# Side-chain changes in a minibinder directed at an SGNH/GDSL hydrolase

The starting design is a 94-residue minibinder modelled against an SGNH/GDSL hydrolase family protein from Chryseotalea sanaruensis, or possibly one domain of it. Every structure here is computed, and every statement about binding is inferred from those models without measurement.

Target sequence: MQIACAKEAAVPEQKESSSRVSESGHFGNDSTYAEPIVRILFVGNSLTYTNNLPAMVQAIGVNNDIKIETEMLAYPNYALEDHWRDEKFQKLMNEKYFNYVIIQQGPSSQQEGRDMLFDYGDRFKIVCDEKGARLVFFMVWPSRANYQTFAGVIQNYRDASVQTESMLCPVGEAWKSYIDSTQDFSYYGADGFHPSINGSQIAAQMIYNTIFSN

Starting binder sequence: MSDDDYTVEVKLEIKPTGDGPIPKVGHITMSNNAPPEVAQKAHALWMEMATERLAELFVAGEITLEDLRREYEDDDPELVERAEARIEELEAEQ

The predicted pose of the binder on its target:
């Protein structure tokens, strides 16, 4: 389902149940109650803040009558180690509650990036576990010029999510599958690395589906 | 604030990172209601500012091309390309 949803240009139909406890009466689970606010922290770099991806996820929530509040720690050229060392993530997690924490860094196709996803991903996971948040790895993509490294990006993000027992949103894998089958590179923006608006919209939909359709 | 109001801040900041004197250059922050094209413009402004600053640091002898590539090549290959081109321009002006 997640792969099929990512391959389509149209918004996929997904069902989720967010209401499951102590409703009085016998009207089934299709409730018009206001849902609790789902709070999502994004931690990343330009692949997160380009096109204001968190706002796109929030907008999908609006269209589905789910209240999502987002916050972003995303800075140019930050890897997970940079976020850890500047301590803004730890401070923010002590100050606010988040249901989900979405992390990404650069493409990480090589051993150095793999090691960082593992080591610092584990540090993020420990904090998330202590604070009752779910950690999600946002698998990104290499530049078009480095397209041949895609398999490494996919492997390293997937392996990191498995090793840390975390959720995975495999956006890069969905991009690659689509591009290989259609030869349509339009998820890449003009610079061949940062996402076009459509590229970000697909990522937002997949992040939403990972959280709400799982 | 109204539905049309938003804020964006682009800051140029020089911070040491890792085991070397490679600066991290800047932050972008924006409110949740910033339109996508505003985020694109903020990144472009950051790119322009960071390009100039990294080139200046190189000409001043504070970083090397190897430092620049090690820090930015994976995550911002366009920045490396732009900074190298700007370095050539600055050196030609001497």
């Amino acid at each position: 389902m997640q792969i099929a949803c990512a391959k389509e240009a149209a918004v996929p139909e997904q069902k989720e149940s967010s209401s499951r406890v102590s409703e009085s009466g016998h009207f089934g689970n299709d409730s018009t109650y206001a849902e609790p606010i789902v709070r999502i922290l994004f931690v990343g770099n330009s692949l997160t803040y380009t096109n204001n991806l968190p706002a796109m996820v929030q907008a999908i929530g609006v269209n589905n009558d789910i209240k999502i509040e987002t916050e972003m720690l995303a800075y140019p050229n930050y890897a997970l180690e940079d976020h850890w060392r500047d301590e803004k993530f730890q401070k923010l997690m002590n100050e606010k509650y988040f249901n989900y924490v979405i992390i990404q860094q650069g493409p990480s196709s090589q051993q150095e990036g793999r090691d960082m996803l593992f080591d610092y991903g584990d540090r993020f996971k420990i904090v998330c576990d202590e604070k009752g948040a779910r950690l999600v790895f946002f698998m990104v993509w290499p530049s078009r010029a480095n397209y041949q490294t895609f398999a490494g990006v996919i492997q390293n993000y997937r392996d990191a999510s498995v090793q840390t027992e975390s959720m995975l949103c495999p956006v890069g894998e969905a991009w690659k599958s689509y591009i290989d089958s259609t030869q349509d590179f339009s998820y890449y923006g003009a610079d061949g690395f940062h996402p076009s608006i459509n590229g970000s919209q697909i990522a937002a939909q997949m992040i939403y589906n990972t959280i709400f359709s799982n | 604030m109204s539905d049309d109001d938003y804020t964006v801040e682009v800051k140029l900041e020089i911070k040491p990172t890792g085991d070397g004197p490679i600066p991290k250059v800047g932050h972008i922050t924006m409110s949740n209601n910033a339109p996508p094209e505003v985020a694109q413009k903020a990144h472009a402004l950051w790119m322009e500012m960071a390009t100039e600053r990294l080139a200046e640091l190189f000409v001043a002898g504070e970083i090397t091309l190897e430092d620049l590539r090690r820090e930015y090549e994976d995550d911002d290959p366009e920045l490396v390309e732009r900074a190298e081109a700007r370095i050539e321009e600055l050196e030609a002006e001497q």

The binder sits mainly on target loops. Its second strand lays His27 on target Tyr75 and Ile28 on target Tyr49 and Pro76. Its first helix runs past target Asn51 and Asn52, with His43 meeting target Tyr49 and His194. Binder Lys24 forms a salt bridge with target Asp82, while binder Tyr72 and Pro77 rest on target Asn77 and Phe193, respectively.

Each step mutates the binder and is compared with the baseline, the best design up to that point.

## The second strand and the helices

Step 1 changes Ser31 to Gly and Asp74 to Asn, and is predicted to be neutral. Gly31 makes a backbone hydrogen bond to target Asn52, and Asn74, like the aspartate, only grazes the target. Binder Glu71 gains a hydrogen bond to target Asn77, but binder Pro77 leaves target Phe193. The baseline is unchanged.

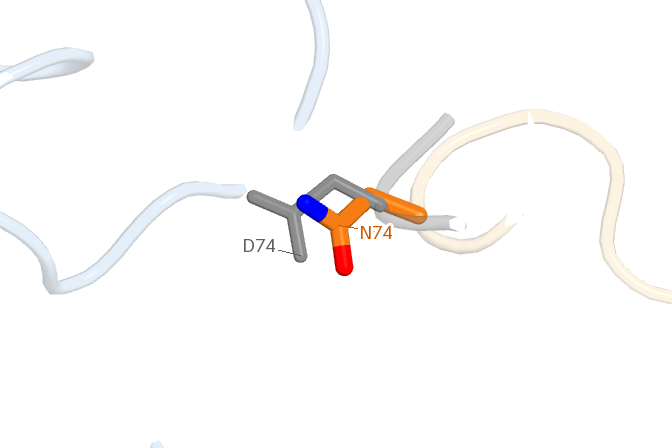
Asp74 to Asn, with the old side chain in gray and the new in orange; target residues, blue in the close-ups, are too distant to appear here. Only one of the repeated predictions is pictured each time, with dashes for its possible hydrogen bonds; the description keeps to bonds found in a majority of the models.

Step 2, Ile28 to Phe with His43 to Gln, underperforms in silico. The variant cannot be placed reliably on the target. Both original residues touch target Tyr49, so a bulkier neighbor or the loss of the histidine ring may disturb that shared site.

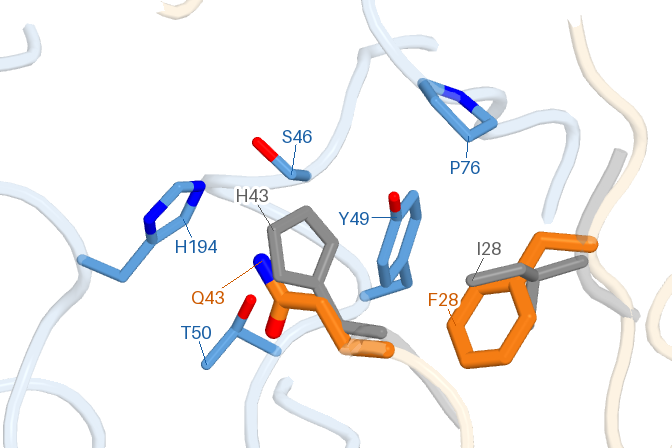
Ile28 to Phe and His43 to Gln, overlaid on the earlier pose, near target Tyr49, Pro76 and His194.

In step 3, His27 to Gly with Asp75 to Arg is predicted to be deleterious. Arg75 hydrogen-bonds to the backbone of target Asn77 and pairs with target Asp82, but glycine gives up the packing on target Tyr75. That loss may outweigh the new polar contacts, although neither mutation is tested alone.

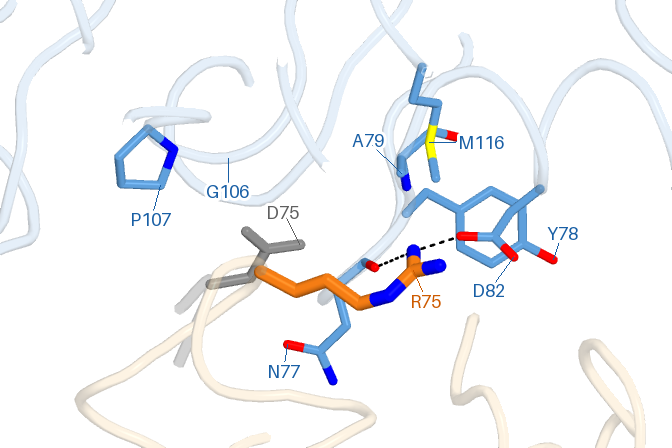
Asp75 to Arg beside target Asn77, Tyr78 and Asp82.

Step 4 changes Lys15 to Ile and Asp75 to Tyr, and outperforms the baseline in silico by a wide margin. Position 15 loses its hydrogen bond to target Tyr78. Where aspartate made only glancing contact, binder Tyr75 packs against target Asn77, Tyr78, Ala79, Gln105 and Gly106, and hydrogen-bonds to the Gly106 backbone. A large ring with a polar tip plausibly suits this partly polar surface, though the gain belongs to the pair. Both mutations are kept.

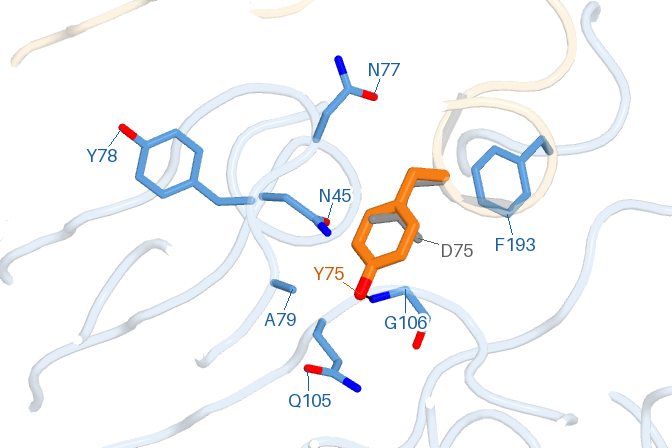
Asp75 to Tyr among target Asn77, Tyr78, Ala79, Gln105 and Gly106.

For step 5, Met30 to Ile with Ala34 to Thr, the predicted effect is beneficial. Position 30 stays on target Met72 and trades target Tyr49 for Asn52, while Thr34 preserves the backbone hydrogen bond to target Asn52. The less flexible, branched side chains may steady this stretch. This variant becomes the baseline.

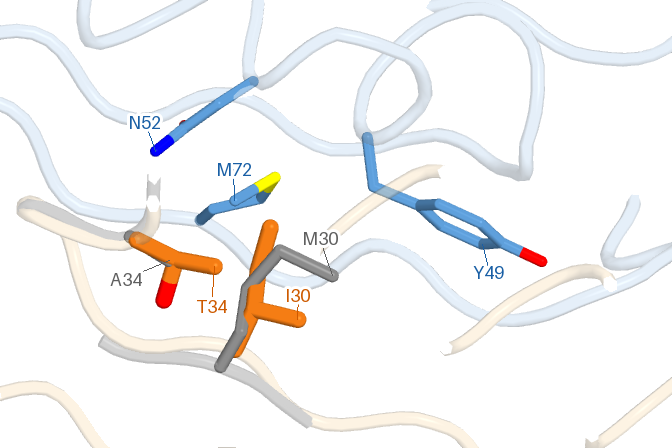
Met30 to Ile and Ala34 to Thr, with target Tyr49, Asn52 and Met72.

## The end of the second helix

Step 6 combines Tyr75 to Ile with Asp76 to Pro and is predicted to be strongly deleterious. Isoleucine only brushes target Asn77, giving up the tyrosine's broad packing and hydrogen bond. The new proline rests on target His194.

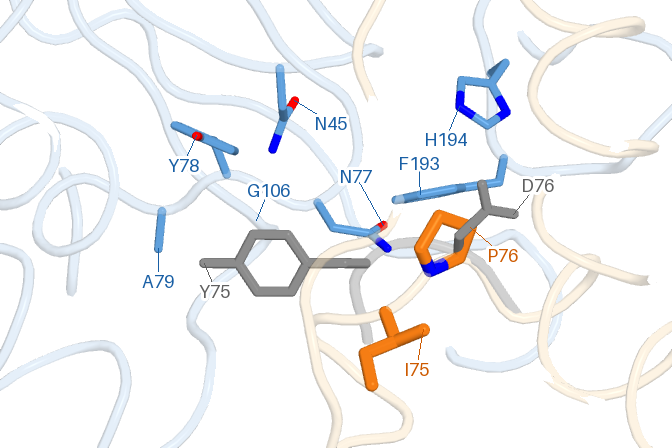
Tyr75 to Ile and Asp76 to Pro near target Asn77, Gly106 and His194.

Step 7 makes Asp76 to Pro alone, and it too underperforms badly in silico. Although proline packs on target His194, the adjacent binder Tyr75 loses target Tyr78, Gln105 and its hydrogen bond to Gly106. A constrained backbone may pull the tyrosine out of position. Since proline suffices for a large predicted loss, step 6 cannot establish the cost of isoleucine.

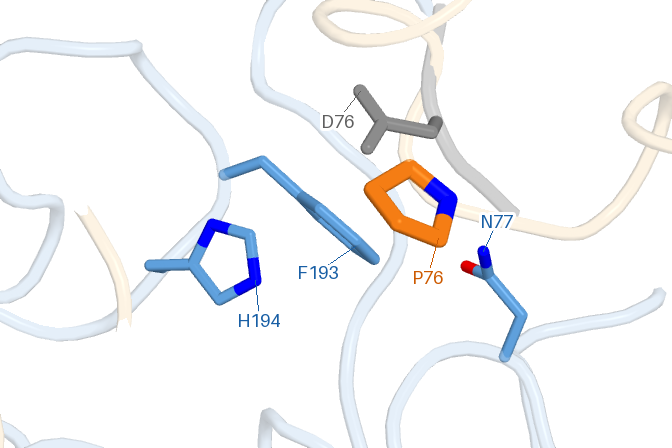
Asp76 to Pro with target Asn77, Phe193 and His194.

## Contacts across the binding face

Gln40 to Thr, in the first helix, is predicted to be deleterious in step 8. Both residues hydrogen-bond to target Asn51, so the contacts do not explain the result. Threonine's lower preference for helices may contribute.

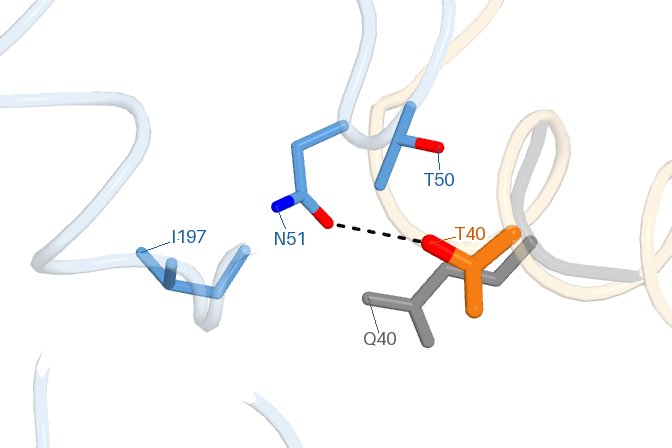
Gln40 to Thr near target Thr50, Asn51 and Ile197.

Step 9, Asp19 to Gly, is neutral in silico and is not retained. It removes a salt bridge from a binder loop to target Arg85, suggesting that this ion pair contributes little.

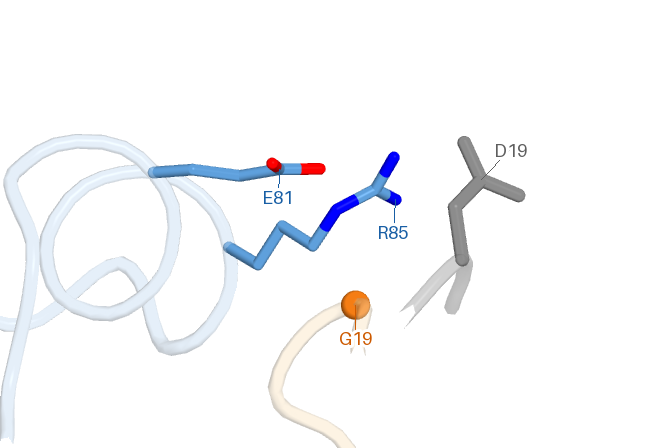
Asp19 to Gly near target Glu81 and Arg85.

With His27 to Phe and Asp76 to Arg, step 10 is predicted to be severely deleterious. No dependable binding pose emerges. His27 had packed on target Tyr75, and Asp76 lay near target Asn77, Phe193 and His194. Arginine may suit that site poorly, but the two effects cannot be separated.

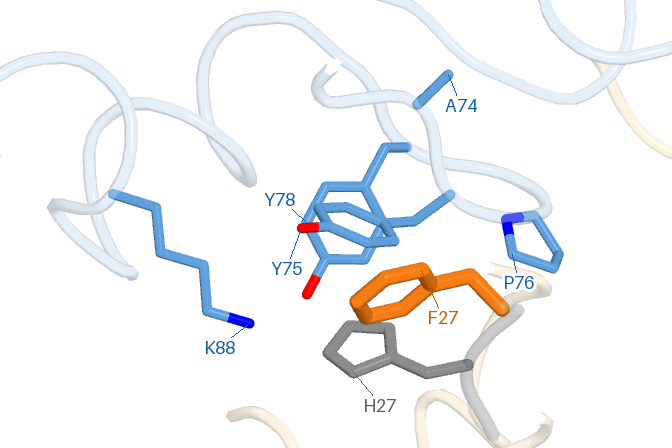
His27 to Phe, overlaid on the earlier pose, near target Tyr75, Tyr78 and Lys88.

Step 11 changes Thr34 to Val and Tyr72 to Phe, and underperforms in silico. Each mutation removes a hydroxyl, yet Val34 keeps the backbone bond to target Asn52 and Phe72 still packs on target Asn77. The contacts offer no clear cause.

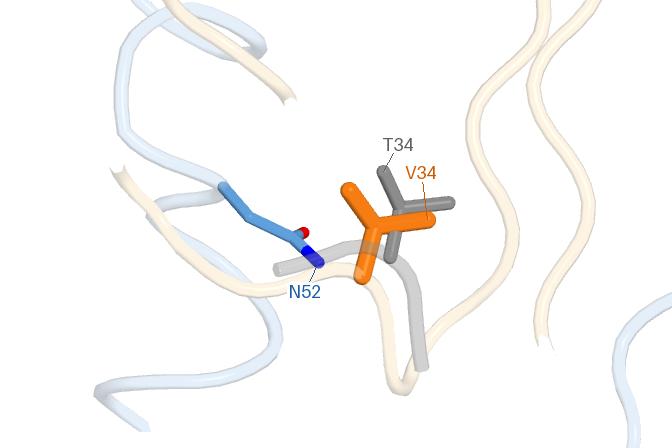
Thr34 to Val beside target Asn52.

The prediction for step 12, Ala39 to Ile, is neutral. The larger side chain packs on target Tyr49 and Asn52, but the pose shifts: binder Gln40 loses its hydrogen bond to target Asn51, and binder His43 leaves target His194. Gains and losses appear to cancel, and alanine stays.

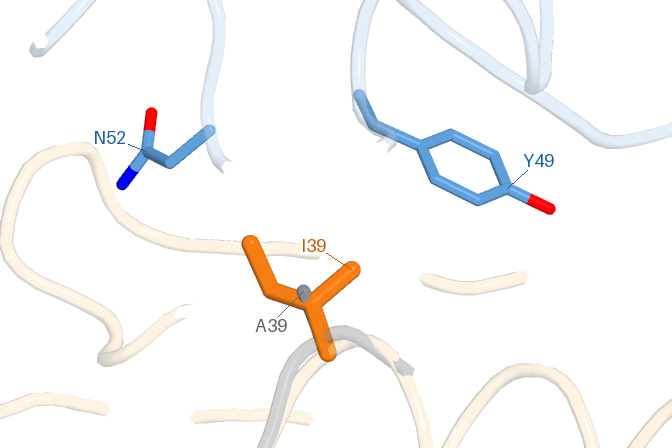
Ala39 to Ile with target Tyr49 and Asn52, the old binder overlaid on the new pose.

Step 13, Ile15 to Leu, leaves predicted binding about the same and is not adopted. Both isomers only skim target Tyr78, so their shape probably matters little.

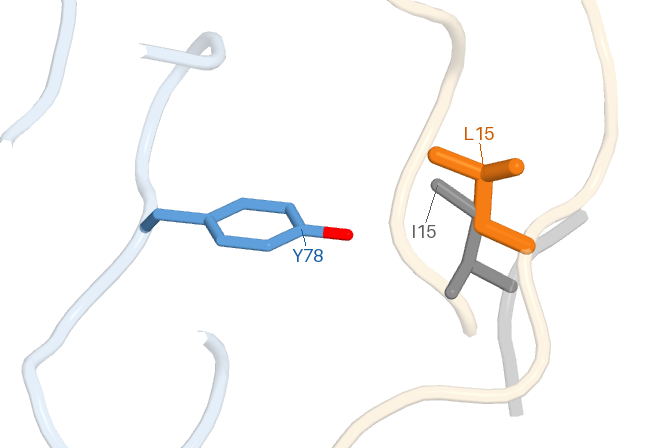
Ile15 to Leu near target Tyr78.

Asn33 to Thr with Trp46 to Ser, in step 14, underperforms sharply in silico. Position 33 stays marginal, but serine cannot reproduce the tryptophan's packing on target Pro76 and Asn77. Binder Tyr75 also loses target Asn77, Tyr78 and the Gly106 hydrogen bond. The indole may therefore support neighboring contacts, though its mutation is not isolated.

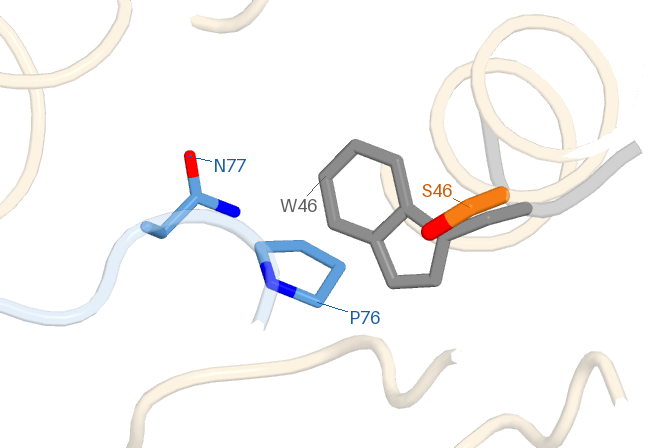
Trp46 to Ser beside target Pro76 and Asn77.

## Around target Ser46, Tyr75 and Asn77

Step 15, Asp76 to Glu, is predicted to be beneficial. Aspartate had only fleeting contacts, whereas glutamate, one methylene longer, hydrogen-bonds to target Ser46. The pose shifts, and binder Glu71 gains a hydrogen bond to target Asn77. Extra reach with the same charge is a plausible explanation. Glu76 joins the baseline.

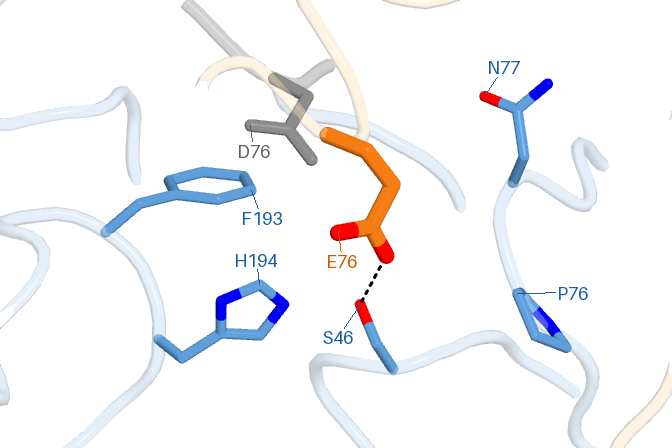
Asp76 to Glu with target Ser46, Asn77, Phe193 and His194.

In step 16, His27 to Leu with Tyr72 to Gln is strongly deleterious in silico. Leu27 packs on target Tyr75 and Tyr78, while Gln72 replaces ring packing on target Asn77 with a hydrogen bond. The pose moves and binder Glu71 loses its bond to that asparagine. Either lost ring could be responsible.

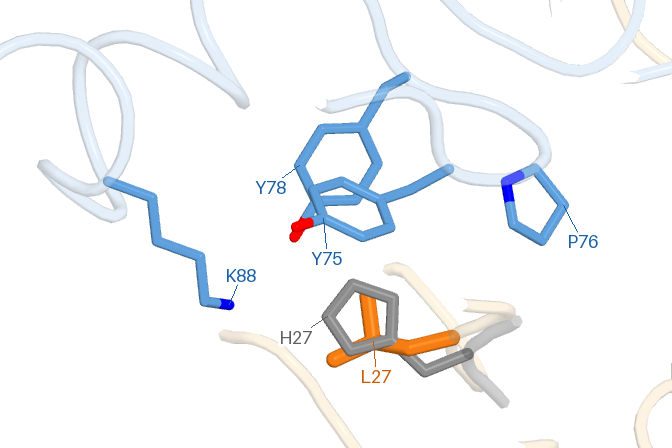
His27 to Leu near target Tyr75, Tyr78 and Lys88.

Step 17 pairs Thr17 to Ser with His27 to Tyr and is predicted to be neutral, so the baseline stands. Position 17 loses a backbone hydrogen bond to target Arg85, and Tyr27 packs on target Tyr75 as histidine did. Another polar ring appears acceptable here.

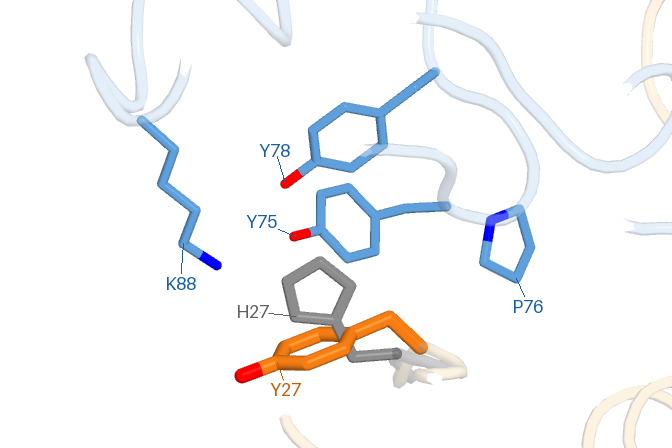
His27 to Tyr near target Tyr75, Tyr78 and Lys88.

Step 18, Ser2 to Ala with Glu76 to Gln, falls far below the baseline in silico. Position 2 has no lasting target contact in either form. Gln76 still hydrogen-bonds to target Ser46, but the pose shifts. The lost negative charge is the likelier cause, since carboxylates are stronger hydrogen-bond acceptors than amides, although this is not tested separately.

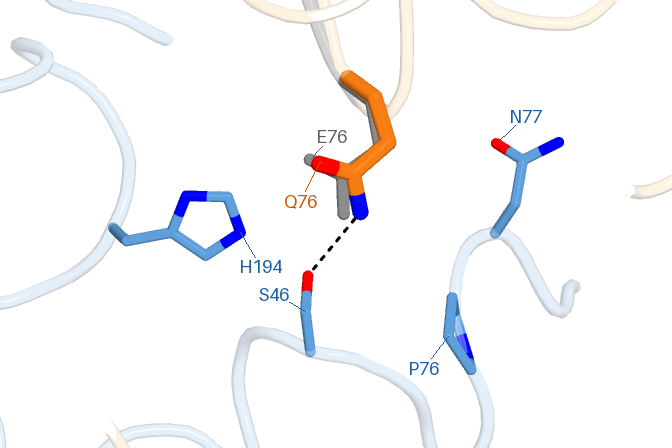
Glu76 to Gln with target Ser46, Asn77 and His194.

## The resulting design and the target's preferences

The best design comes from step 15 and carries Lys15 to Ile, Met30 to Ile, Ala34 to Thr, Asp75 to Tyr and Asp76 to Glu. It far outperforms the starting design in silico, and its interface is modelled with confidence.

Final binder sequence: MSDDDYTVEVKLEIIPTGDGPIPKVGHITISNNTPPEVAQKAHALWMEMATERLAELFVAGEITLEDLRREYEDYEPELVERAEARIEELEAEQ

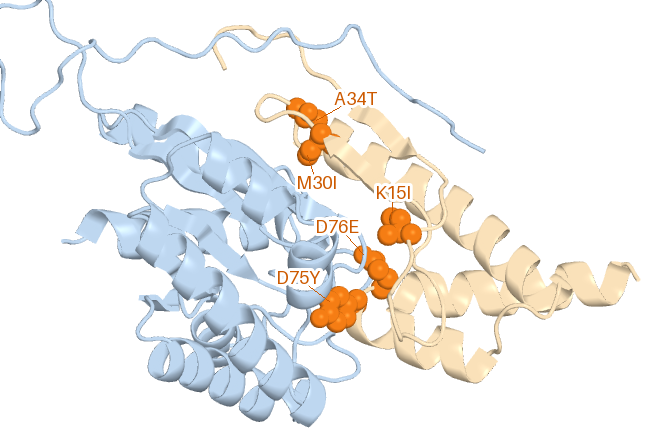
The final complex, with the target in pale blue, the binder in pale orange and the side chains that differ from the start as orange spheres.

The predictions favor a binder with tyrosine at position 75, spanning target Asn77 to Ala79 and bonding to the Gly106 backbone, beside a glutamate at 76 that reaches target Ser46. They also favor keeping binder Trp46 on target Pro76, Tyr72 on target Asn77, Ile28 and His43 on target Tyr49, and a polar ring at 27 on target Tyr75. Binder Ile30, Thr34 and Gln40 suit the region around target Asn51 and Asn52. Much of this evidence comes from paired mutations.

Binder positions 19 and 39 tolerate the changes tried, as does position 15 on exchanging isoleucine for leucine. The predictions argue most directly against proline at 76 and threonine at 40, and more tentatively against losing the negative charge at 76 or the rings at 46 and 72.